Client: The target is a flavin reductase from Micromonospora: MVPADDRRRGACGRTAAPLMPHANPHLPVRPIWLCRACGHPWPCGAARLTLLVEYRGNRTALLIYLATLKEEAAAQLTELTPATPPVNLTDRFLAWARARG

The starting nanobody, numbered sequentially along its chain, is: QVQLQESGGGLVQAGGSLRLSCAASGRTSSLLLMGWFRQAPGKEREFVAAVLWSTGSTYNADSVKGRFTISRDNAKNTVSLQMNSLKPEDTAVYYCAAILLESGPFEGWDYWGQGTQVTVSS

Predicted starting complex, target first:
Amino acid sequence: MVPADDRRRGACGRTAAPLMPHANPHLPVRPIWLCRACGHPWPCGAARLTLLVEYRGNRTALLIYLATLKEEAAAQLTELTPATPPVNLTDRFLAWARARG
Amino acid sequence: QVQLQESGGGLVQAGGSLRLSCAASGRTSSLLLMGWFRQAPGKEREFVAAVLWSTGSTYNADSVKGRFTISRDNAKNTVSLQMNSLKPEDTAVYYCAAILLESGPFEGWDYWGQGTQVTVSS
């Protein structure tokens, strides 16, 4: 049971993925992994900013979540372009979150 | 490496229809995705629709779903956007964009057209 009046969503001690319940338009379109709002590769700039704010003080949780998404994207994008497998997905999904100092 | 040329923009009354076309030339043998974006004055450019070149699978933004249809013509290396039930909110410059296999969808949309104005009068 969570403490009463917990301001944080999913305050069961879990690091939930806060992105999905917000009606946030900067979500990925699977299996092409482009942003459904701006059409850029997800995580787009707006998605990155939202994630950095939502995971303020929780960099390890953010990196674990993004690593999980990276593995899903790698599988799906490889299926779309098997002769030209995806490259630089670590940079796309993780590098910006590690470097944000 | 790839040049994109939009056509078909113009002035149309609310409730009307318009068909945009975009012809790709140059190194088109490795097209992965082609799509449409739009930008209204003072707003950020937003995604409209895309088509995966290998399968013809289409993806639409929620704001245009049911009203806009993207399609491709492999023989002409052309993507079209059929816009029905147009609203004043659809007024924008519409841009064609492309991703090639060697560019990868992983670094962004690398090729852009000049844009074509669509104006929907009330």

Consultant: All the structures and effects here come from computational prediction, and none is measured.

Client: What does L52W+F106V do?

Consultant: Computed binding goes down sharply. In the parent, CDR2's Leu52 grazes target Leu80, and CDR3's Phe106 rests against target Leu77. Tryptophan adds bulk at one site while valine removes reach at the other, but the variant has no reliable placement to show which matters.

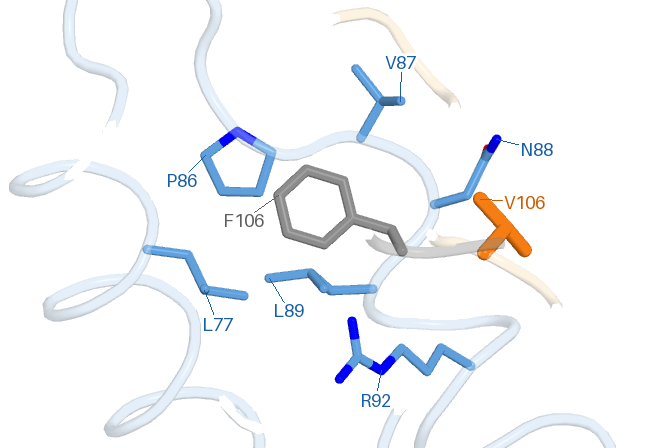
F106V laid onto the parent's pose near target Leu77 and Arg92, with the old side chain gray, the new one orange and target residues blue. Only one of the repeated predictions is pictured each time, with dashes for its possible hydrogen bonds; the discussion ignores those that don't recur across predictions.

Client: And L52V+P105V+W109E?

Consultant: That design is predicted to bind far worse, and its position is uncertain. The parent's Pro105 has no steady contact, but its Trp109 covers target Leu34 and hydrogen-bonds to the backbone of target Gly39. Glutamate offers neither the broad ring nor its hydrogen-bond donor, making it a plausible cause among the three.

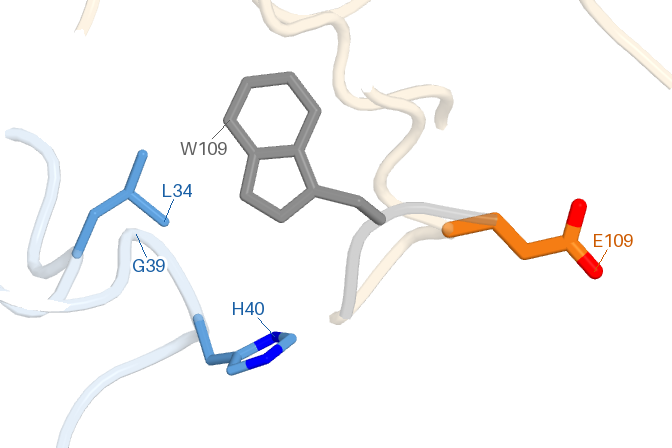
W109E beside target Leu34, Gly39 and His40.

Client: How about L52W+Y59L+F106D?

Consultant: Computed binding drops steeply, with no dependable pose. The parent's Tyr59, in CDR2, lies against Val29, Pro31 and Ile32 of a target loop. Leucine may cover that patch less well, and aspartate brings charge where the binder meets nonpolar target Leu77.

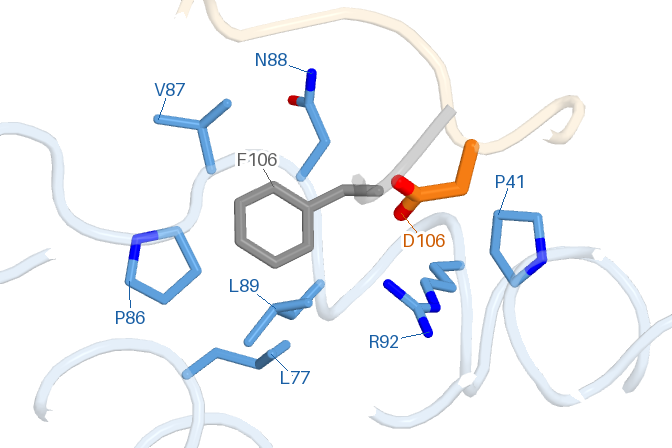
F106D laid onto the parent's pose near target Pro41, Leu77 and Arg92.

Client: What happens with P105E+F106V+E107M?

Consultant: It is predicted to bind worse. The binder shifts, and the new CDR3 residues only brush target Pro41, Val87, Asn88 and Arg92. Some contacts form elsewhere, including a hydrogen bond from binder Gly104 to target Asn88. However, framework Phe47 loses its backbone hydrogen bond with target Ala37, and binder Trp109 leaves target Leu34, apparently a poor trade.

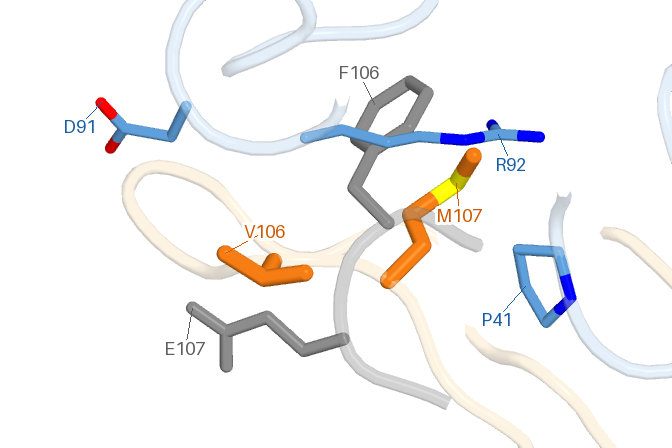
F106V and E107M near target Pro41, Asp91 and Arg92, with the old binder laid onto the new pose.

Client: What about L32S+Y59F+E107D?

Consultant: A large fall in computed binding follows, and the pose is unresolved. The parent's Leu32, in CDR1, sits against target Thr81, and serine offers much less nonpolar surface. The binder also loses Tyr59's hydroxyl and shortens Glu107, which only skims target Pro41, so the cause stays open.

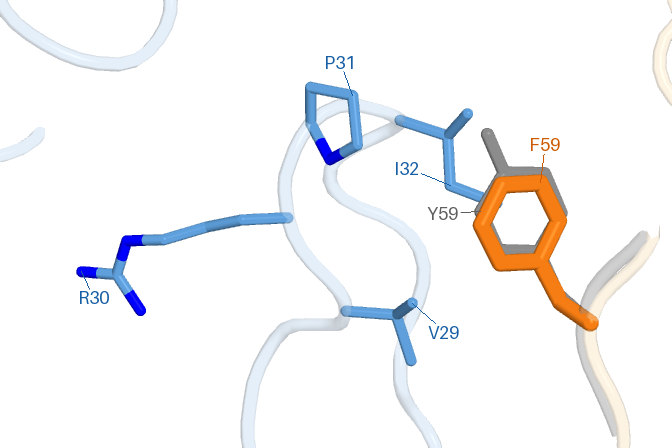
Y59F laid onto the parent's pose beside target Val29, Pro31 and Ile32.

Client: And Y59K+P105G+F106H?

Consultant: This one is predicted to bind much worse, without a trustworthy placement. Lysine puts a flexible, charged chain where a ring covered the target's Val29 patch. Histidine is more polar than the phenylalanine that met target Leu77, and glycine may loosen CDR3.

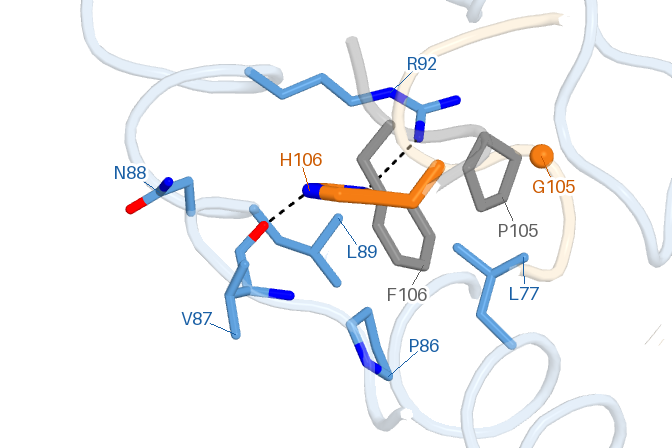
F106H and P105G near target Leu77, Asn88 and Arg92.

Client: What comes of L33P+E107R?

Consultant: Computed binding goes far down, and no clear pose emerges. The parent's Leu33 only grazes target Leu34, and its Glu107 only grazes target Pro41, so lost contacts explain little. Proline could distort the end of CDR1, though the charge reversal is not ruled out.

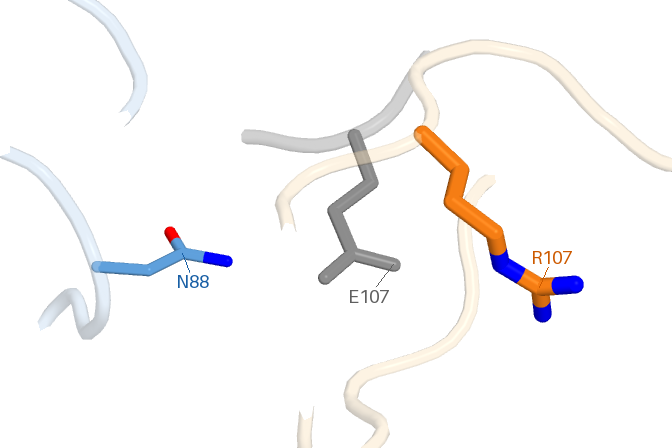
E107R near target Asn88.

Client: How does L33S+L101G+F106L fare?

Consultant: It is predicted to bind far worse, with its placement in doubt. The parent's Leu101, in CDR3, lightly touches target Thr81 and Thr84. Every swap here removes nonpolar surface, which might weaken both the interface and the support between the binder's loops.

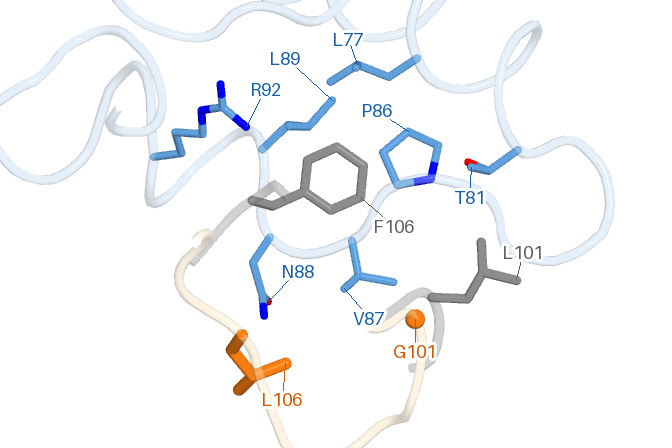
F106L and L101G laid onto the parent's pose near target Leu77, Thr81 and Arg92.

Client: What about L32M+F106M?

Consultant: Computed binding goes down heavily. Methionine keeps both sites nonpolar, yet there is no dependable pose. The parent's contacts with target Thr81 and Leu77 may depend on shape as well as greasiness.

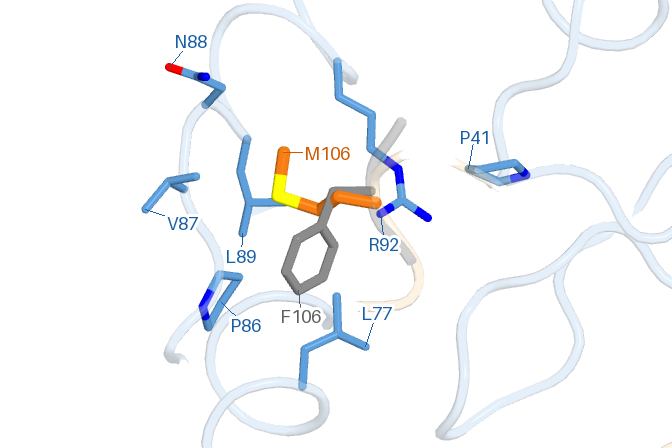
F106M near target Pro41, Leu77 and Arg92.

Client: And L32M+Y59M+F106Y?

Consultant: The design is predicted to bind worse. In a shifted pose, binder Met32 trades target Thr81 for a faint touch on Leu77, and binder Tyr106 lies on target Pro86 instead of Leu77. Binder Met59 keeps target Val29 but exchanges Pro31 and Ile32 for Leu34 and Arg36. The new partners apparently do not make up for the old.

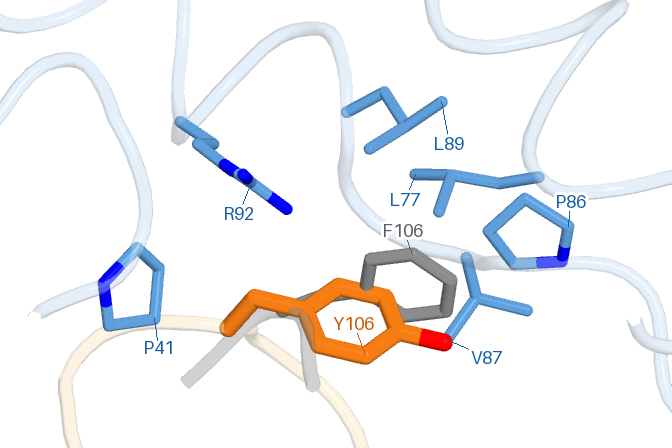
F106Y near target Leu77, Pro86 and Arg92.

Client: What does L33V+F106Y give?

Consultant: A steep decline in computed binding, and no settled pose. Valine branches close to the CDR1 backbone, while tyrosine adds a hydroxyl to the ring that met target Leu77. These are modest changes, and the parent's contacts do not explain so large an effect.

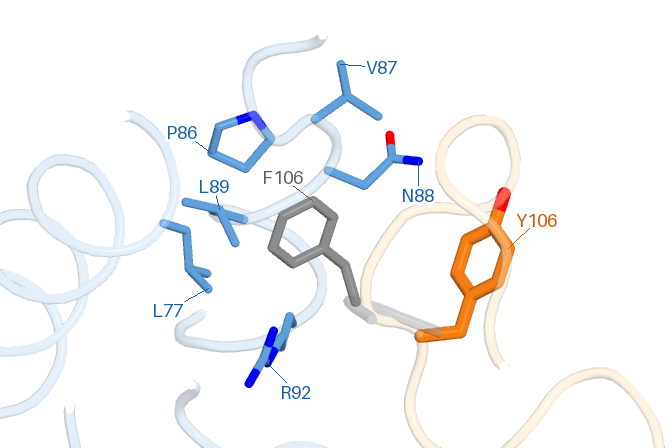
F106Y near target Leu77, Asn88 and Arg92.

Client: How about Y59F+E107W?

Consultant: It is predicted to bind worse. Binder Phe59 keeps target Val29 and Ile32 but loses Pro31, and binder Trp107 finds no steady partner. The pose moves, and binder Phe47 loses its backbone bond with target Ala37. Tyrosine's hydroxyl may help seat the binder, but the tryptophan could also be responsible.

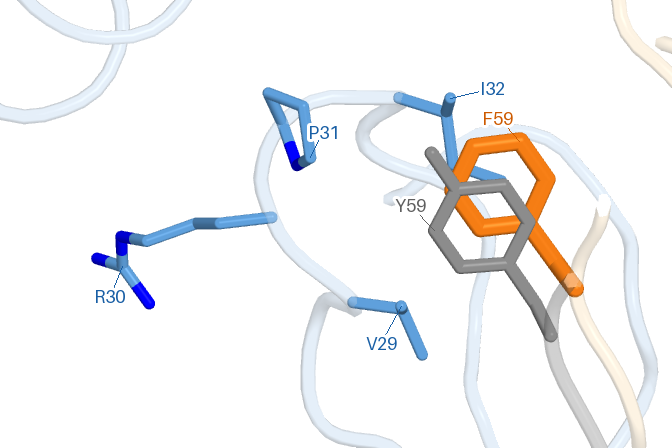
Y59F beside target Val29, Pro31 and Ile32.

Client: What happens with M34V+L101M+F106G?

Consultant: Computed binding goes up, and this becomes the parent. Binder Gly106 gives up target Leu77 and only skims Pro41 and Arg92. As the pose shifts, binder Pro105 settles against target Leu34 and Leu77, and binder Leu33 meets target Ile32. The backbone of binder Met101 hydrogen-bonds to target Thr84, while binder position 34 has no steady contact before or after. Glycine may give CDR3 room to reseat, though no swap is tested alone.

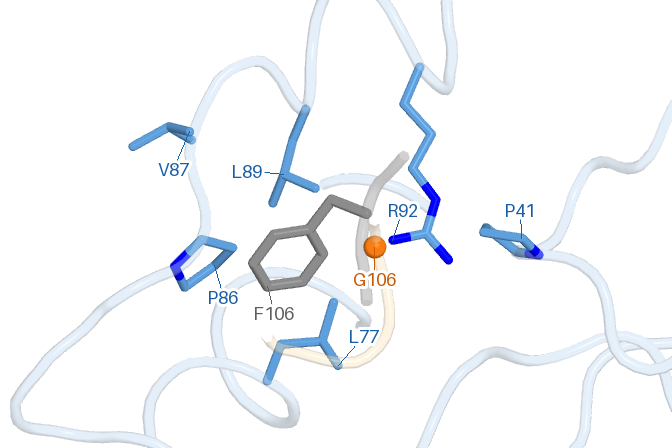
F106G near target Pro41, Leu77 and Arg92.

Client: From there, what does P105V+E107K do?

Consultant: The result is predicted to bind better, so both swaps carry forward. Binder Val105 meets the same target Leu34 and Leu77 as proline did, and Lys107 gives up glutamate's light touch on target Pro41. The contacts do not explain the gain, although valine might fit the leucines more comfortably. P105V also appears in an earlier losing design, but there with Phe106 and without Trp109.

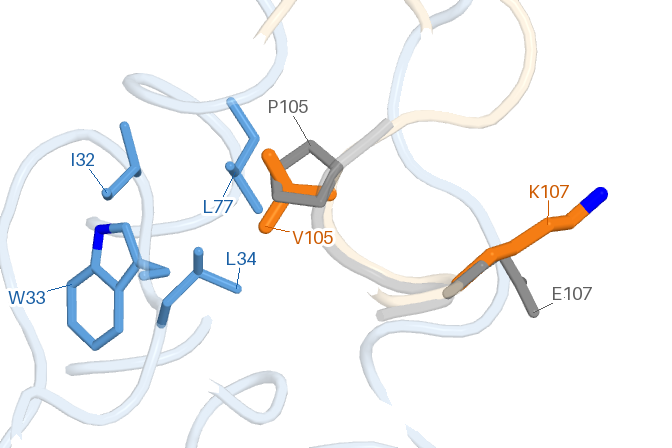
P105V and E107K with target Ile32, Leu34 and Leu77.

Client: And Y59V+G106I?

Consultant: Computed binding goes down a long way. Binder Val59 misses target Pro31, and the backbone of Ile106 bonds to target Asn88 in a shifted pose. The binder gains contacts with target Pro41, Leu80 and Thr81, but its Leu32 leaves Thr81, and its Phe47 loses both target Arg36 and the bond with Ala37. Shrinking position 59 or refilling position 106 could each unseat it.

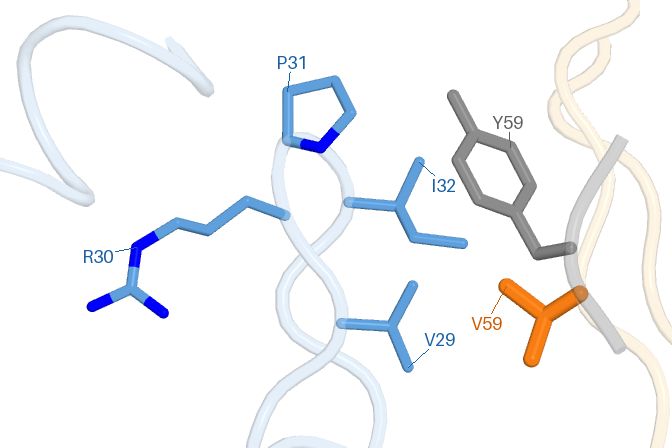
Y59V beside target Val29, Pro31 and Ile32.

Client: What about Y59S+G108E?

Consultant: That is predicted to bind much worse, with no reliable placement. Serine keeps a hydroxyl but lacks the ring that covers target Val29, Pro31 and Ile32. Glutamate adds bulk and charge where the parent's Gly108 passes close to target Pro41. Either could be costly.

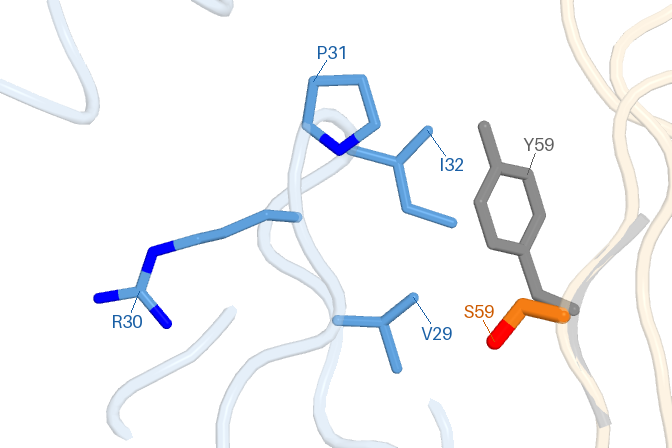
Y59S laid onto the parent's pose beside target Val29, Pro31 and Ile32.

Client: How does L32Q+L52M+M101L turn out?

Consultant: Computed binding falls sharply, and the pose is uncertain. The parent's Leu32, Leu52 and Met101 meet target Thr81, Leu80 and Thr84, respectively. Polar glutamine and flexible methionine may fit there less well than the leucines. Met101 bonds through its backbone, so any effect of its swap on that bond would be indirect.

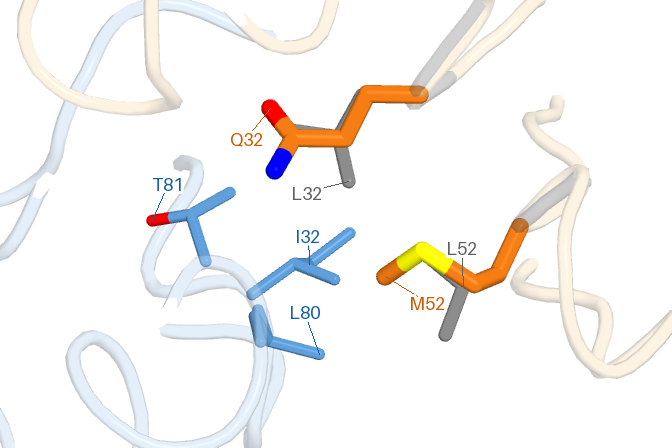
L52M and L32Q laid onto the parent's pose near target Ile32, Leu80 and Thr81.

Client: And S57N+V105F?

Consultant: This design is predicted to bind better and takes over as the parent. Binder Phe105 keeps target Leu34 and Leu77, extends to Ile32 and Leu80, and makes a backbone hydrogen bond to target Arg92. Binder Leu52 loses its contact with that same Leu80. Position 57 in CDR2 has no steady contact before or after, so the likelier source of the gain is the ring filling a nonpolar pocket between the target's loop and helix.

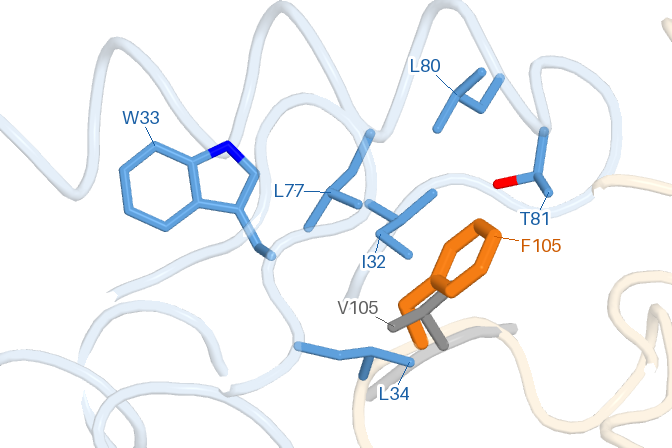
V105F among target Ile32, Leu34, Leu77 and Leu80.

Client: What does M101L+F105P do?

Consultant: Computed binding goes down markedly. Binder Pro105 retains target Leu34 and Leu77 but loses Ile32, Leu80 and the Arg92 bond. Binder Leu52 regains target Leu80, and Leu101 brushes target Leu80, Thr81 and Thr84, where Met101 by now only grazes Thr84. The loss supports a role for the ring, though M101L may contribute.

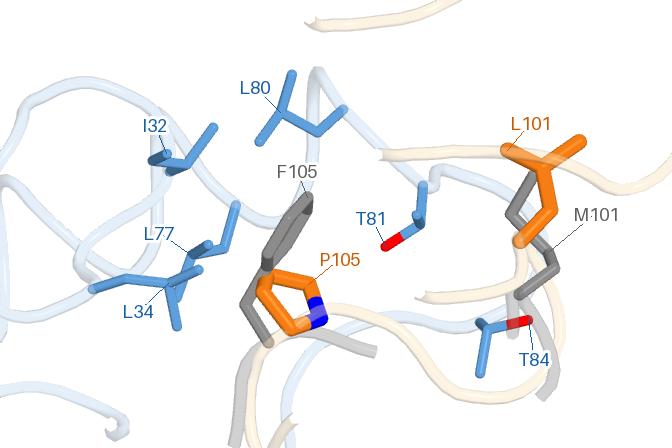
F105P and M101L near target Ile32, Leu34, Leu77, Leu80 and Thr84.

Client: Which design comes out best overall?

Consultant: The one carrying M34V+S57N+L101M+P105F+F106G+E107K relative to the start. It is predicted to bind far better than the starting nanobody, with a confidently modelled interface.

Its sequence is: QVQLQESGGGLVQAGGSLRLSCAASGRTSSLLLVGWFRQAPGKEREFVAAVLWSTGNTYNADSVKGRFTISRDNAKNTVSLQMNSLKPEDTAVYYCAAILMESGFGKGWDYWGQGTQVTVSS

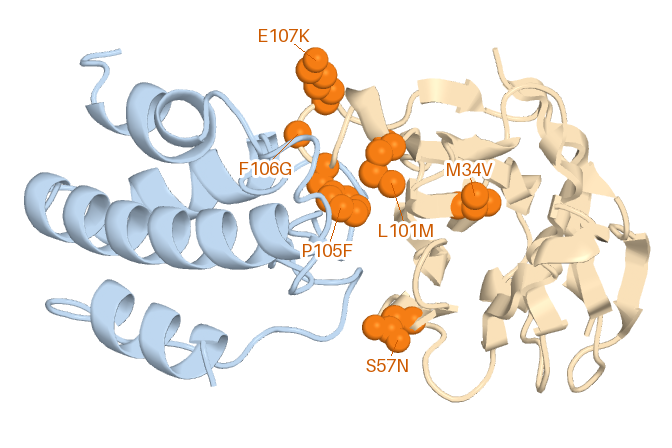
The whole final complex, with the target pale blue, the binder pale orange and side chains that differ from the start as orange spheres.

Client: So what does this target want from a binder?

Consultant: The predictions favor a large nonpolar ring at binder position 105, against target Ile32, Leu34, Leu77 and Leu80, with glycine next door at 106. They favor keeping binder Tyr59 on target Val29, Pro31 and Ile32, binder Leu32 on target Thr81, and binder Trp109 on target Leu34 with its bond to Gly39.

The framework carries part of the modelled interface too. Its Phe37 rests on target Gly39, its Phe47 lies against target Arg36 and bonds backbone to backbone with Ala37, and its acidic Asp62 forms a salt bridge with Arg36.

The predictions argue against replacing binder Tyr59, Leu32 or Trp109, shrinking Phe105, or giving position 106 a side chain again. They also disfavor poses that gain scattered contacts while losing the bond with target Ala37. Because every design combines swaps, these preferences for individual positions remain inferences.